The target is a bacterial DUF1572 domain-containing protein, with this sequence: MNTQYSTPLPNDLIAVWISVFERQKAFGEHAFNQLSDEQFFAILAPGLNSCAIIANHLAGNMTSRFTDFLTTDGEKPDRDRDREFDPPASHTPEERAKIMQRWEQGWGVLMGTLNGLTIDDIGKTVTIRSVPHPVHAAVARQLDHYSFHIGQINIIARQLVGTDNWQWFTLAPGGTKAFNAKLMGG

The starting binder is an antibody Fv: VH: EVKLVESGGGLVQPGGSLRLACATSGFAFDYYAYSWVRQPPGKALEWLGFIRNRAYGYTTEYSASVKGRFTISRDNSQSSLYLQMNTLRAEDSATYYCARDQFFGRGGLDYWGQGTLVTVSA VL: DIVMTQSPSSLAVSAGEKVTMNCKSSQSLVDSENGNSLLAWYQQKPGQSPKLLIYWAPIRQSGVPDRFTGSGSGTDFALTISSVQAEDLAVYYCKQSLSLPTFGGGTKLEIK

Computed backbone of the complex, before any changes:
């Protein structure tokens, strides 16, 4: 019984995929927007990835998987995946802006690809590292993969910001019963 | 650099029509929803409507003040947003802004164009 | 429609002073999905386009100085500037996005 203004629900498979990727992008950006530049680059412990590293990795992955999606392998020969995990050489606002530009470009490639798909494309075969996938399986693979990294971003960011200052994108733990009572009983 | 640039404003007579454009660059246009907002000289901001992306069927919503007279459209291939204004009246005189919506319309308007002036007078 | 009422309509303060301005909605702005209040604050300097300062009530947009603080939930919201600077001369607008978005009437801040 939702009384917010009427938003249509996604009503086909490709629209559902787009809505989930949109939520992933928004969820990651909600976390980033709460971070100072120092926190964006912070590595919590040796061997872990910063939000900056994960953002750069996702950008490289999206660009690789979704450029010429139907016609070329999902692992492009010019992708340097190992370098995606290198800590940035500088921790400046300018370097953060460069990473976020690549992030935006990667999402642009992904969304442009999905917007161009039709239902007739769903069963076509693409390859990732020469392993064949039907289109729907290749997309599901990336839905799973990016949710994993968005979760990492949110945990890292929440630890850096601290729980007293954290603004939740989803319903905060411990508030569910009161929230449900308000929606369902008034 | 995120950029939105309005164009198409000008002088128009009452009852006339005008089409505004909003050219965008520097971000993943297809991902976002977009709003039009106006501001009569010396007055408050007024939200006019928005258009959703493909996931939501490119559906639109309008304020009561312009519903039925104004139409928002988008062209993803040109990264552009449009406002068709029909049956214009003096009270439609304002600076018109396009803006990018955060969180599919549930957040703020995080980037704005510079605005384009529309003057409706005899 | 959700009506947004801002107060005061204008005020003047000296640089360095703390300023609080208020925004009240005609109904709760709490989002049914995540529990956040869908309230944003915008700054419009003379001759310029509006700039987003705050979204979802307390969350500062990236690049906004920490002297700007949003607070409140439900129906009652405030924007506080802890130490006003000369460049903060502007009109400030709140906006709800729980339903079809509506702006408040604005609060004009002058620096003396």
């Amino acid at each position: 019984m939702n009384t917010q203004y009427s938003t249509p629900l996604p009503n086909d498979l490709i629209a559902v995929w787009i809505s989930v990727f949109e939520r992933q992008k928004a969820f990651g950006e909600h976390a980033f927007n709460q971070l100072s530049d120092e926190q964006f680059f912070a590595i919590l412990a040796p061997g872990l990835n910063s939000c900056a590293i994960i953002a750069n990795h996702l950008a490289g992955n999206m660009t690789s998987r979704f450029t010429d999606f139907l016609t070329t392998d999902g692992e492009k020969p010019d992708r340097d995946r190992d370098r995606e995990f290198d800590p940035p050489a500088s921790h400046t606002p300018e370097e953060r802006a460069k990473i976020m530009q690549r992030w935006e470009q990667g999402w642009g490639v992904l969304m442009g690809t999905l917007n161009g798909l039709t239902i007739d494309d769903i069963g076509k075969t693409v390859t990732i590292r020469s392993v064949p996938h039907p289109v729907h399986a290749a997309v599901a693979r990336q839905l799973d993969h990016y949710s994993f990294h968005i979760g990492q971003i949110n945990i890292i960011a929440r630890q850096l910001v601290g729980t007293d200052n954290w603004q939740w994108f989803t319903l905060a733990p411990g508030g569910t019963k009161a929230f449900n009572a308000k929606l369902m009983g008034g | 650099e995120v950029k939105l640039v309005e164009s198409g404003g000008g002088l128009v007579q009452p009852g006339g029509s005008l089409r505004l454009a909003c050219a965008t660059s520097g971000f993943a246009f297809d991902y976002y929803a977009y709003s039009w907002v106006r501001q009569p000289p010396g007055k408050a901001l007024e939200w006019l409507g928005f258009i959703r992306n493909r996931a939501y069927g490119y559906t639109t919503e309008y304020s009561a003040s312009v519903k039925g007279r104004f139409t928002i459209s988008r062209d993803n291939s040109q990264s552009s947003l449009y406002l068709q204004m029909n049956t214009l009246r003096a009270e439609d005189s304002a600076t018109y802004y396009c803006a990018r919506d955060q969180f599919f319309g549930r957040g703020g308007l995080d980037y704005w164009g510079q605005g384009t002036l529309v003057t409706v007078s005899a | 429609d959700i009506v947004m009422t801002q107060s005061p309509s204008s005020l003047a303060v000296s640089a360095g002073e703390k300023v609080t301005m208020n925004c009240k909605s005609s109904q709760s702005l709490v989002d049914s999905e995540n529990g956040n209040s869908l309230l944003a604050w915008y700054q419009q300097k003379p001759g310029q386009s509006p700039k987003l300062l705050i979204y979802w009530a307390p969350i500062r947009q990236s690049g906004v100085p920490d002297r700007f603080t949003g607070s409140g939930s439900g129906t009652d919201f405030a924007l506080t500037i802890s130490s006003v600077q000369a460049e903060d001369l502007a009109v400030y607008y709140c906006k709800q996005s729980l339903s079809l978005p509506t702006f408040g009437g604005g609060t004009k801040l002058e620096i003396k």

HC and LC mark residues of the antibody's heavy and light chains, numbered sequentially along each; unmarked residues belong to the target. The site spans helical stretches at Ile14 to Asn33 and Glu104 to Gly116, the N-terminal loop, a loop at Gln167 to Leu171, and nearby Phe179 and Leu183. Every structure and every change in binding here is computed, not measured.

What happens with leucine in place of HC Tyr31 and proline in place of LC Asn36? Predicted affinity is far lower than for the starting design. HC Tyr31 hydrogen-bonds to the Glu22 backbone and rests against Glu22, Lys25 and Met111, while LC Asn36 bonds to the Trp168 backbone. Neither new side chain can donate a hydrogen bond, a plausible cause, though the variant has no reliable pose to inspect.

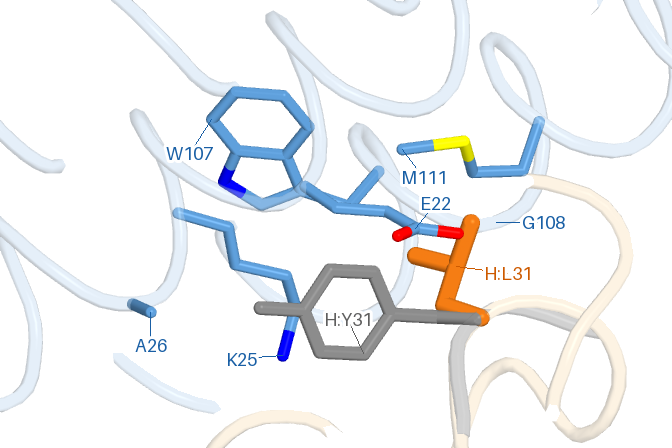
Leucine (orange) in place of HC Tyr31 (gray), overlaid on the earlier pose, with target residues including Glu22, Lys25 and Met111 in blue. In every panel, a dashed line is a polar contact in that particular model; some don't hold up in repeat predictions, and the text doesn't count them.

How about threonine in place of HC Asn53 and tyrosine in place of LC Asp31? Computed binding goes up, and this becomes the best design so far. Threonine keeps the hydrogen bond to Glu22 and adds packing against it, as suits a side chain with both a hydroxyl and a methyl group. LC Tyr31 only grazes Phe179, as the aspartate did, and HC Arg106 gains contact with Tyr5. Either swap could be responsible.

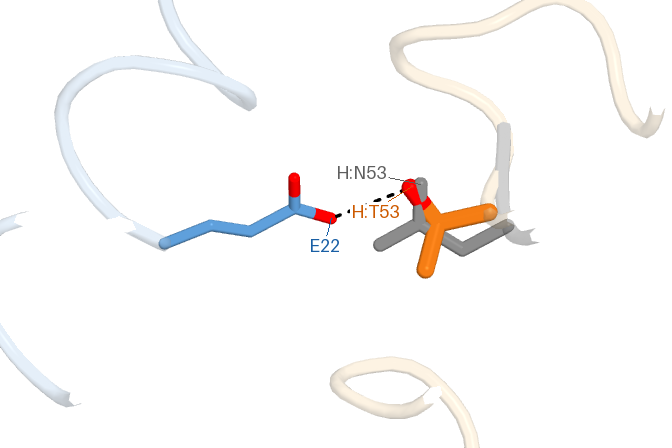
Threonine in place of HC Asn53, beside Glu22.

Does alanine in place of LC Ser32, with tyrosine in place of LC Asn34, help? The pair is strongly disfavored by the calculation and yields no dependable pose. The serine only skims Phe179 and Leu183, but the asparagine bonds to the Phe169 backbone and touches Thr170. A bulky ring probably cannot reproduce that short-range bond.

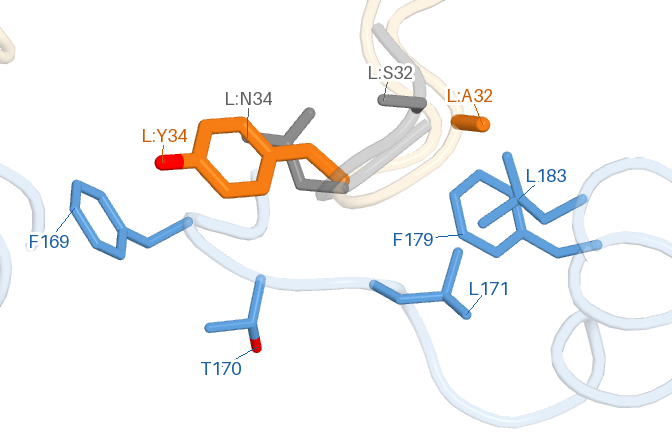
Alanine in place of LC Ser32 and tyrosine in place of LC Asn34, overlaid on the earlier pose near Phe169, Thr170 and Phe179.

What of arginine in place of LC Ser32 and aspartate in place of LC Gly35? This trial badly underperforms the best design so far in silico, and its placement is uncertain. Both original residues have just glancing contact with Phe179, so lost contacts explain little. Charges may be unwelcome beside this hydrophobic patch, or the loop may need glycine's flexibility.

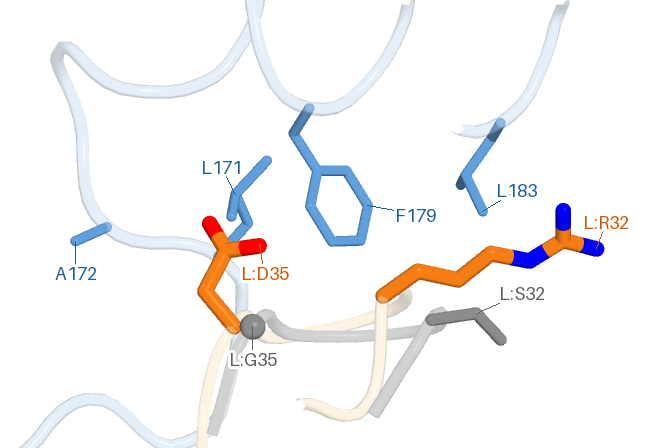
Arginine in place of LC Ser32 and aspartate in place of LC Gly35, overlaid on the earlier pose near Phe179 and Leu183.

Now take arginine in place of HC Tyr56, tyrosine in place of HC Phe104 and proline in place of LC Ser32: which way does binding move? Predicted affinity is lower. HC Tyr56 lies against Thr7, Pro8 and Pro10, and arginine keeps only Thr7. Meanwhile HC Tyr104 adds bonds to the Glu22 and Arg23 backbones, and LC Pro32 settles against Leu183. These added contacts bring no net benefit, and no single swap can be blamed.

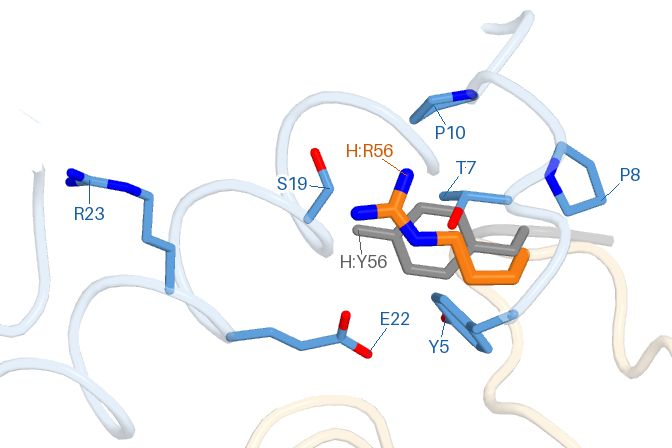
Arginine in place of HC Tyr56, near Thr7, Pro8 and Pro10.

How does the design fare with threonine in place of HC Arg54 and threonine in place of LC Pro58? Computed binding drops steeply, leaving no trustworthy pose. The proline scarcely reaches Gln167. The arginine, however, lies along Ile14, Ile18 and Asn115 and bonds to the backbones of Leu114, Asn115 and Leu117. Its guanidinium suits the carbonyls exposed at a helix end, which threonine is probably too short to reach.

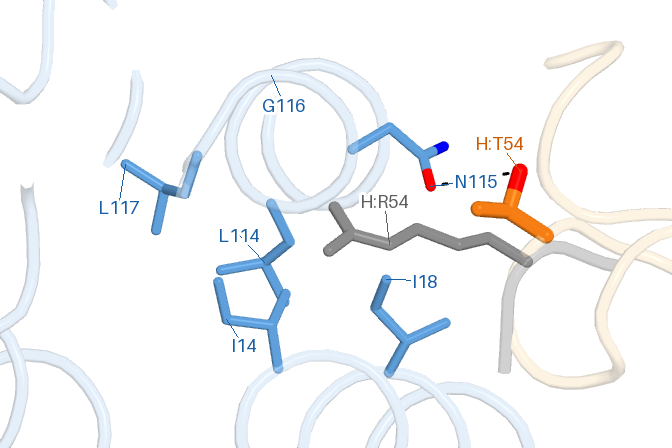
Threonine in place of HC Arg54, with Ile14, Ile18, Leu114, Asn115 and Leu117.

And phenylalanine in place of HC Arg54, with aspartate in place of LC Ser99? This is predicted to be severely damaging, again without a credible pose. Phenylalanine could cover the two isoleucines but offers the backbone no hydrogen bonds. LC Ser99 merely brushes Thr3 and Tyr5. Both replacements of HC Arg54 point to a need for a long donor, though each comes with a second swap.

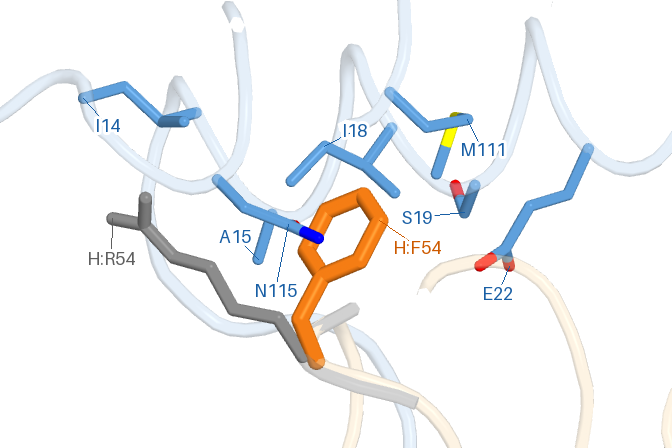
Phenylalanine in place of HC Arg54, overlaid on the earlier pose near Ile14, Ile18 and Asn115.

What follows from aspartate in place of HC Tyr31, phenylalanine in place of HC Tyr32 and isoleucine in place of HC Phe50? The calculation disfavors the trio heavily and cannot place it with confidence. In the best design so far, HC Tyr31 bonds to the Glu22 and Ala26 backbones, HC Tyr32 bonds to Lys25, and HC Phe50 rests on Tyr5. The swaps remove two hydroxyls, shrink a hydrophobic contact and put a negative charge near Glu22; any of these could matter.

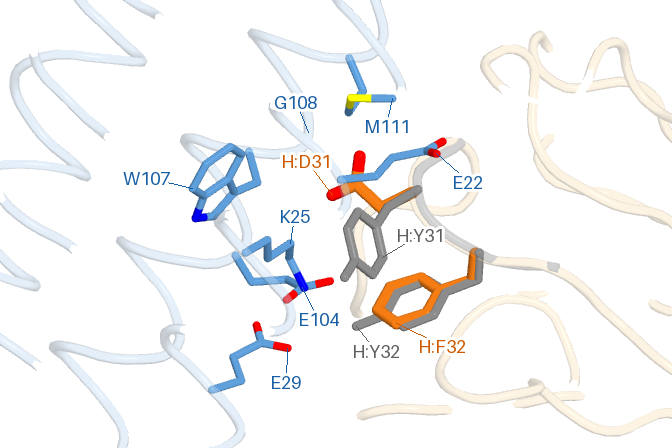
Aspartate in place of HC Tyr31 and phenylalanine in place of HC Tyr32, overlaid on the earlier pose near Glu22, Lys25 and Glu104.

What about arginine in place of HC Tyr56, proline in place of HC Phe103 and alanine in place of LC Leu98? This trial outperforms the best design so far in silico, and all three swaps are carried forward. The arginine only skims the N-terminal loop where tyrosine packed. Proline trades Ala26 and Phe169 for Glu22, and alanine gives up Gln4, which HC Phe50 now touches. HC Tyr31 picks up Met111 and HC Phe104 picks up Arg23, while some other contacts lapse. The contacts do not readily explain the gain; the smaller residues may let the loops seat differently. HC Arg56 has now appeared in both a gain and a loss, so its context seems to matter.

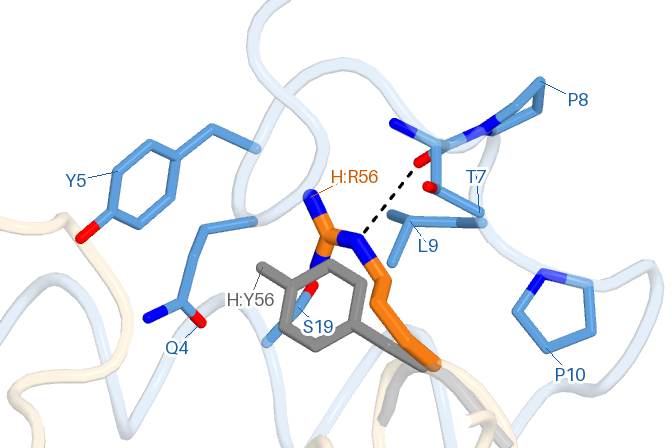
Arginine in place of HC Tyr56, near Gln4, Tyr5, Thr7 and Pro10.

Is anything gained from tyrosine in place of HC Asp30 and valine in place of HC Phe104? The pair is predicted to be tolerated, with little change, and is not kept. Tyrosine exchanges a hydrogen bond to Asn115 for packing on Met111, Gly112 and Asn115, while HC Tyr58 now bonds to Asn115. Valine still touches Glu22 and Arg23 and adds Ala26 and Phe169, suggesting that a ring is optional here.

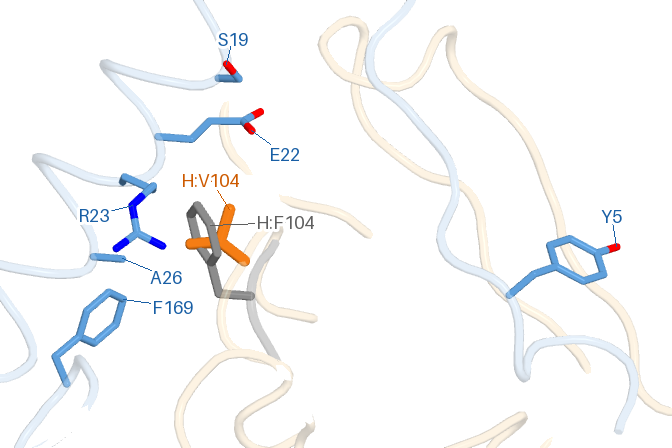
Valine in place of HC Phe104, among Glu22, Arg23, Ala26 and Phe169.

Where do tyrosine in place of HC Phe50 and tyrosine in place of HC Arg56 lead? Computed binding stays about level, so the best design so far stands. The new hydroxyls can reach the N-terminal loop's backbone: HC Tyr50 bonds at Gln4 and HC Tyr56 at Tyr5. But HC Arg54 loses its bond to the Asn115 backbone and HC Pro103 leaves Glu22, so gains and losses may cancel.

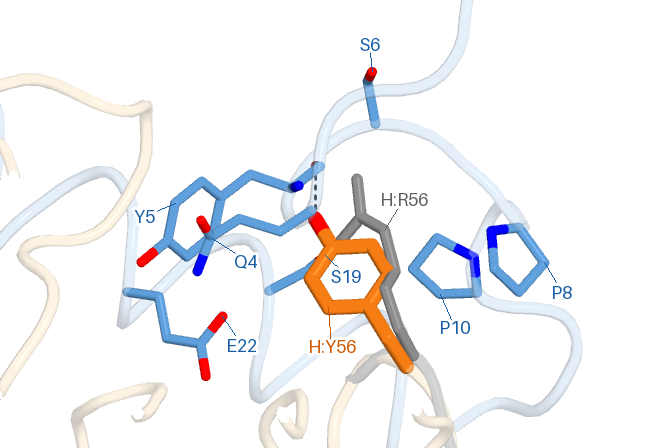
Tyrosine in place of HC Arg56, near Tyr5 and Pro10.

What is the effect of isoleucine in place of HC Tyr58 and threonine in place of HC Arg106? Predicted affinity is much lower, and no pose is convincing. The tyrosine hardly meets Asn115, whereas the arginine stretches across Glu29, His30 and Phe169. Threonine may leave that surface uncovered, although the isoleucine could also disturb the loop carrying HC Arg54.

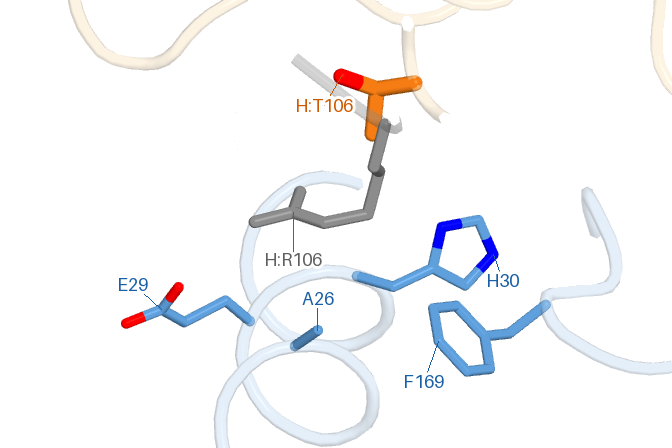
Threonine in place of HC Arg106, with Glu29, His30 and Phe169.

How do lysine in place of HC Arg56 and tryptophan in place of LC Tyr31 compare? They underperform in silico by a wide margin. Locally, little seems amiss: lysine bonds to the Thr7 backbone and packs against Thr7 and Leu9, closer contact than arginine has, and tryptophan rests on Tyr5, as the tyrosine by now does. Farther away, HC Ala28 loses its backbone bond and packing with Glu104, moving to Gly108, and HC Asp30 loses its bond to Asn115. The antibody may have shifted, at a cost that a new bond from LC Asn36 to Gln167 does not repay.

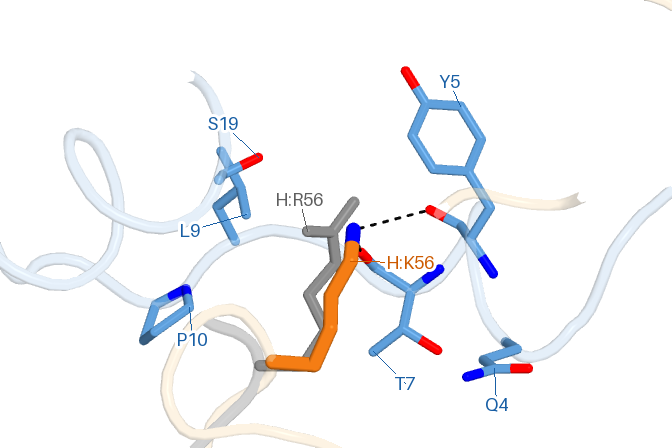
Lysine in place of HC Arg56, near Thr7 and Leu9.

What comes of asparagine in place of HC Asp30 and phenylalanine in place of HC Arg106? The combination is predicted to be advantageous and is kept. Asparagine gives up the bond to Asn115, retaining only light contact there. Phenylalanine lies against Ala26 and His30, where arginine covered Glu29, His30 and Phe169. A flat ring plausibly suits this helix face, and with the threonine trial this suggests that bulk matters more than charge, though neither swap is isolated.

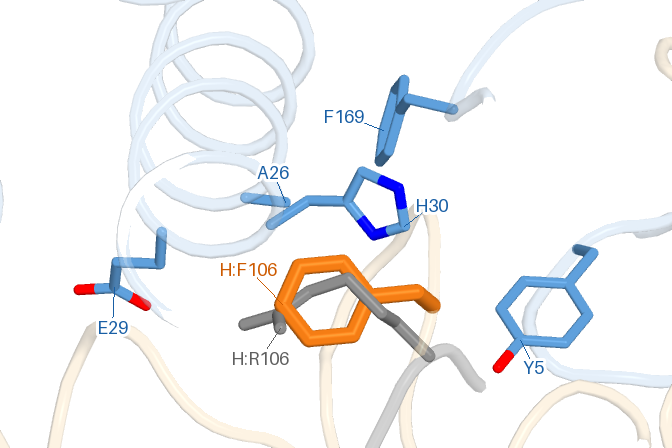
Phenylalanine in place of HC Arg106, beside Ala26 and His30.

That design is the overall best, with a confidently modelled interface and predicted affinity far above the start. It carries HC Asn30, HC Thr53, HC Arg56, HC Pro103, HC Phe106, LC Tyr31 and LC Ala98: VH: EVKLVESGGGLVQPGGSLRLACATSGFAFNYYAYSWVRQPPGKALEWLGFIRTRARGYTTEYSASVKGRFTISRDNSQSSLYLQMNTLRAEDSATYYCARDQPFGFGGLDYWGQGTLVTVSA VL: DIVMTQSPSSLAVSAGEKVTMNCKSSQSLVYSENGNSLLAWYQQKPGQSPKLLIYWAPIRQSGVPDRFTGSGSGTDFALTISSVQAEDLAVYYCKQSASLPTFGGGTKLEIK

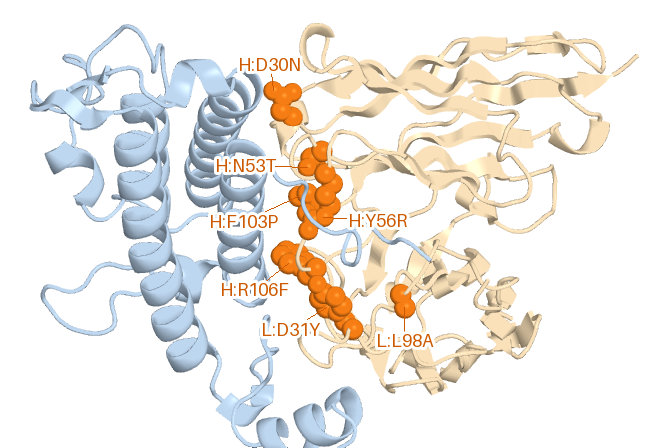
The final complex, with the target pale blue, the binder pale orange and side chains that differ from the start as orange spheres.

What does this target want from a binder? Since every trial combines swaps, the advice for each position is an inference. The predictions favor arginine at HC 54, bonding to the backbone from Leu114 to Leu117 and, in the final model, forming a salt bridge with Asp12. They favor tyrosines at HC 31 and HC 32, engaging Glu22, Lys25 and Glu104, with the HC Ala28 backbone also holding Glu104. Compact polar side chains suit HC 53, facing Glu22, and LC 34, facing the Phe169 backbone. A large side chain, phenylalanine in the best design, suits HC 106 against Ala26 and His30, and LC Tyr31 supplies a ring beside Tyr5.

There appears to be more freedom at HC 30 and HC 104, and HC 56 can be tyrosine or arginine, depending on the other swaps. The predictions argue against stripping hydrogen-bond donors from the positions that grip the target's backbone, shrinking HC 106, or adding charges at LC 32 and LC 35. Extra contacts alone do not assure higher predicted affinity, especially when established ones are lost elsewhere.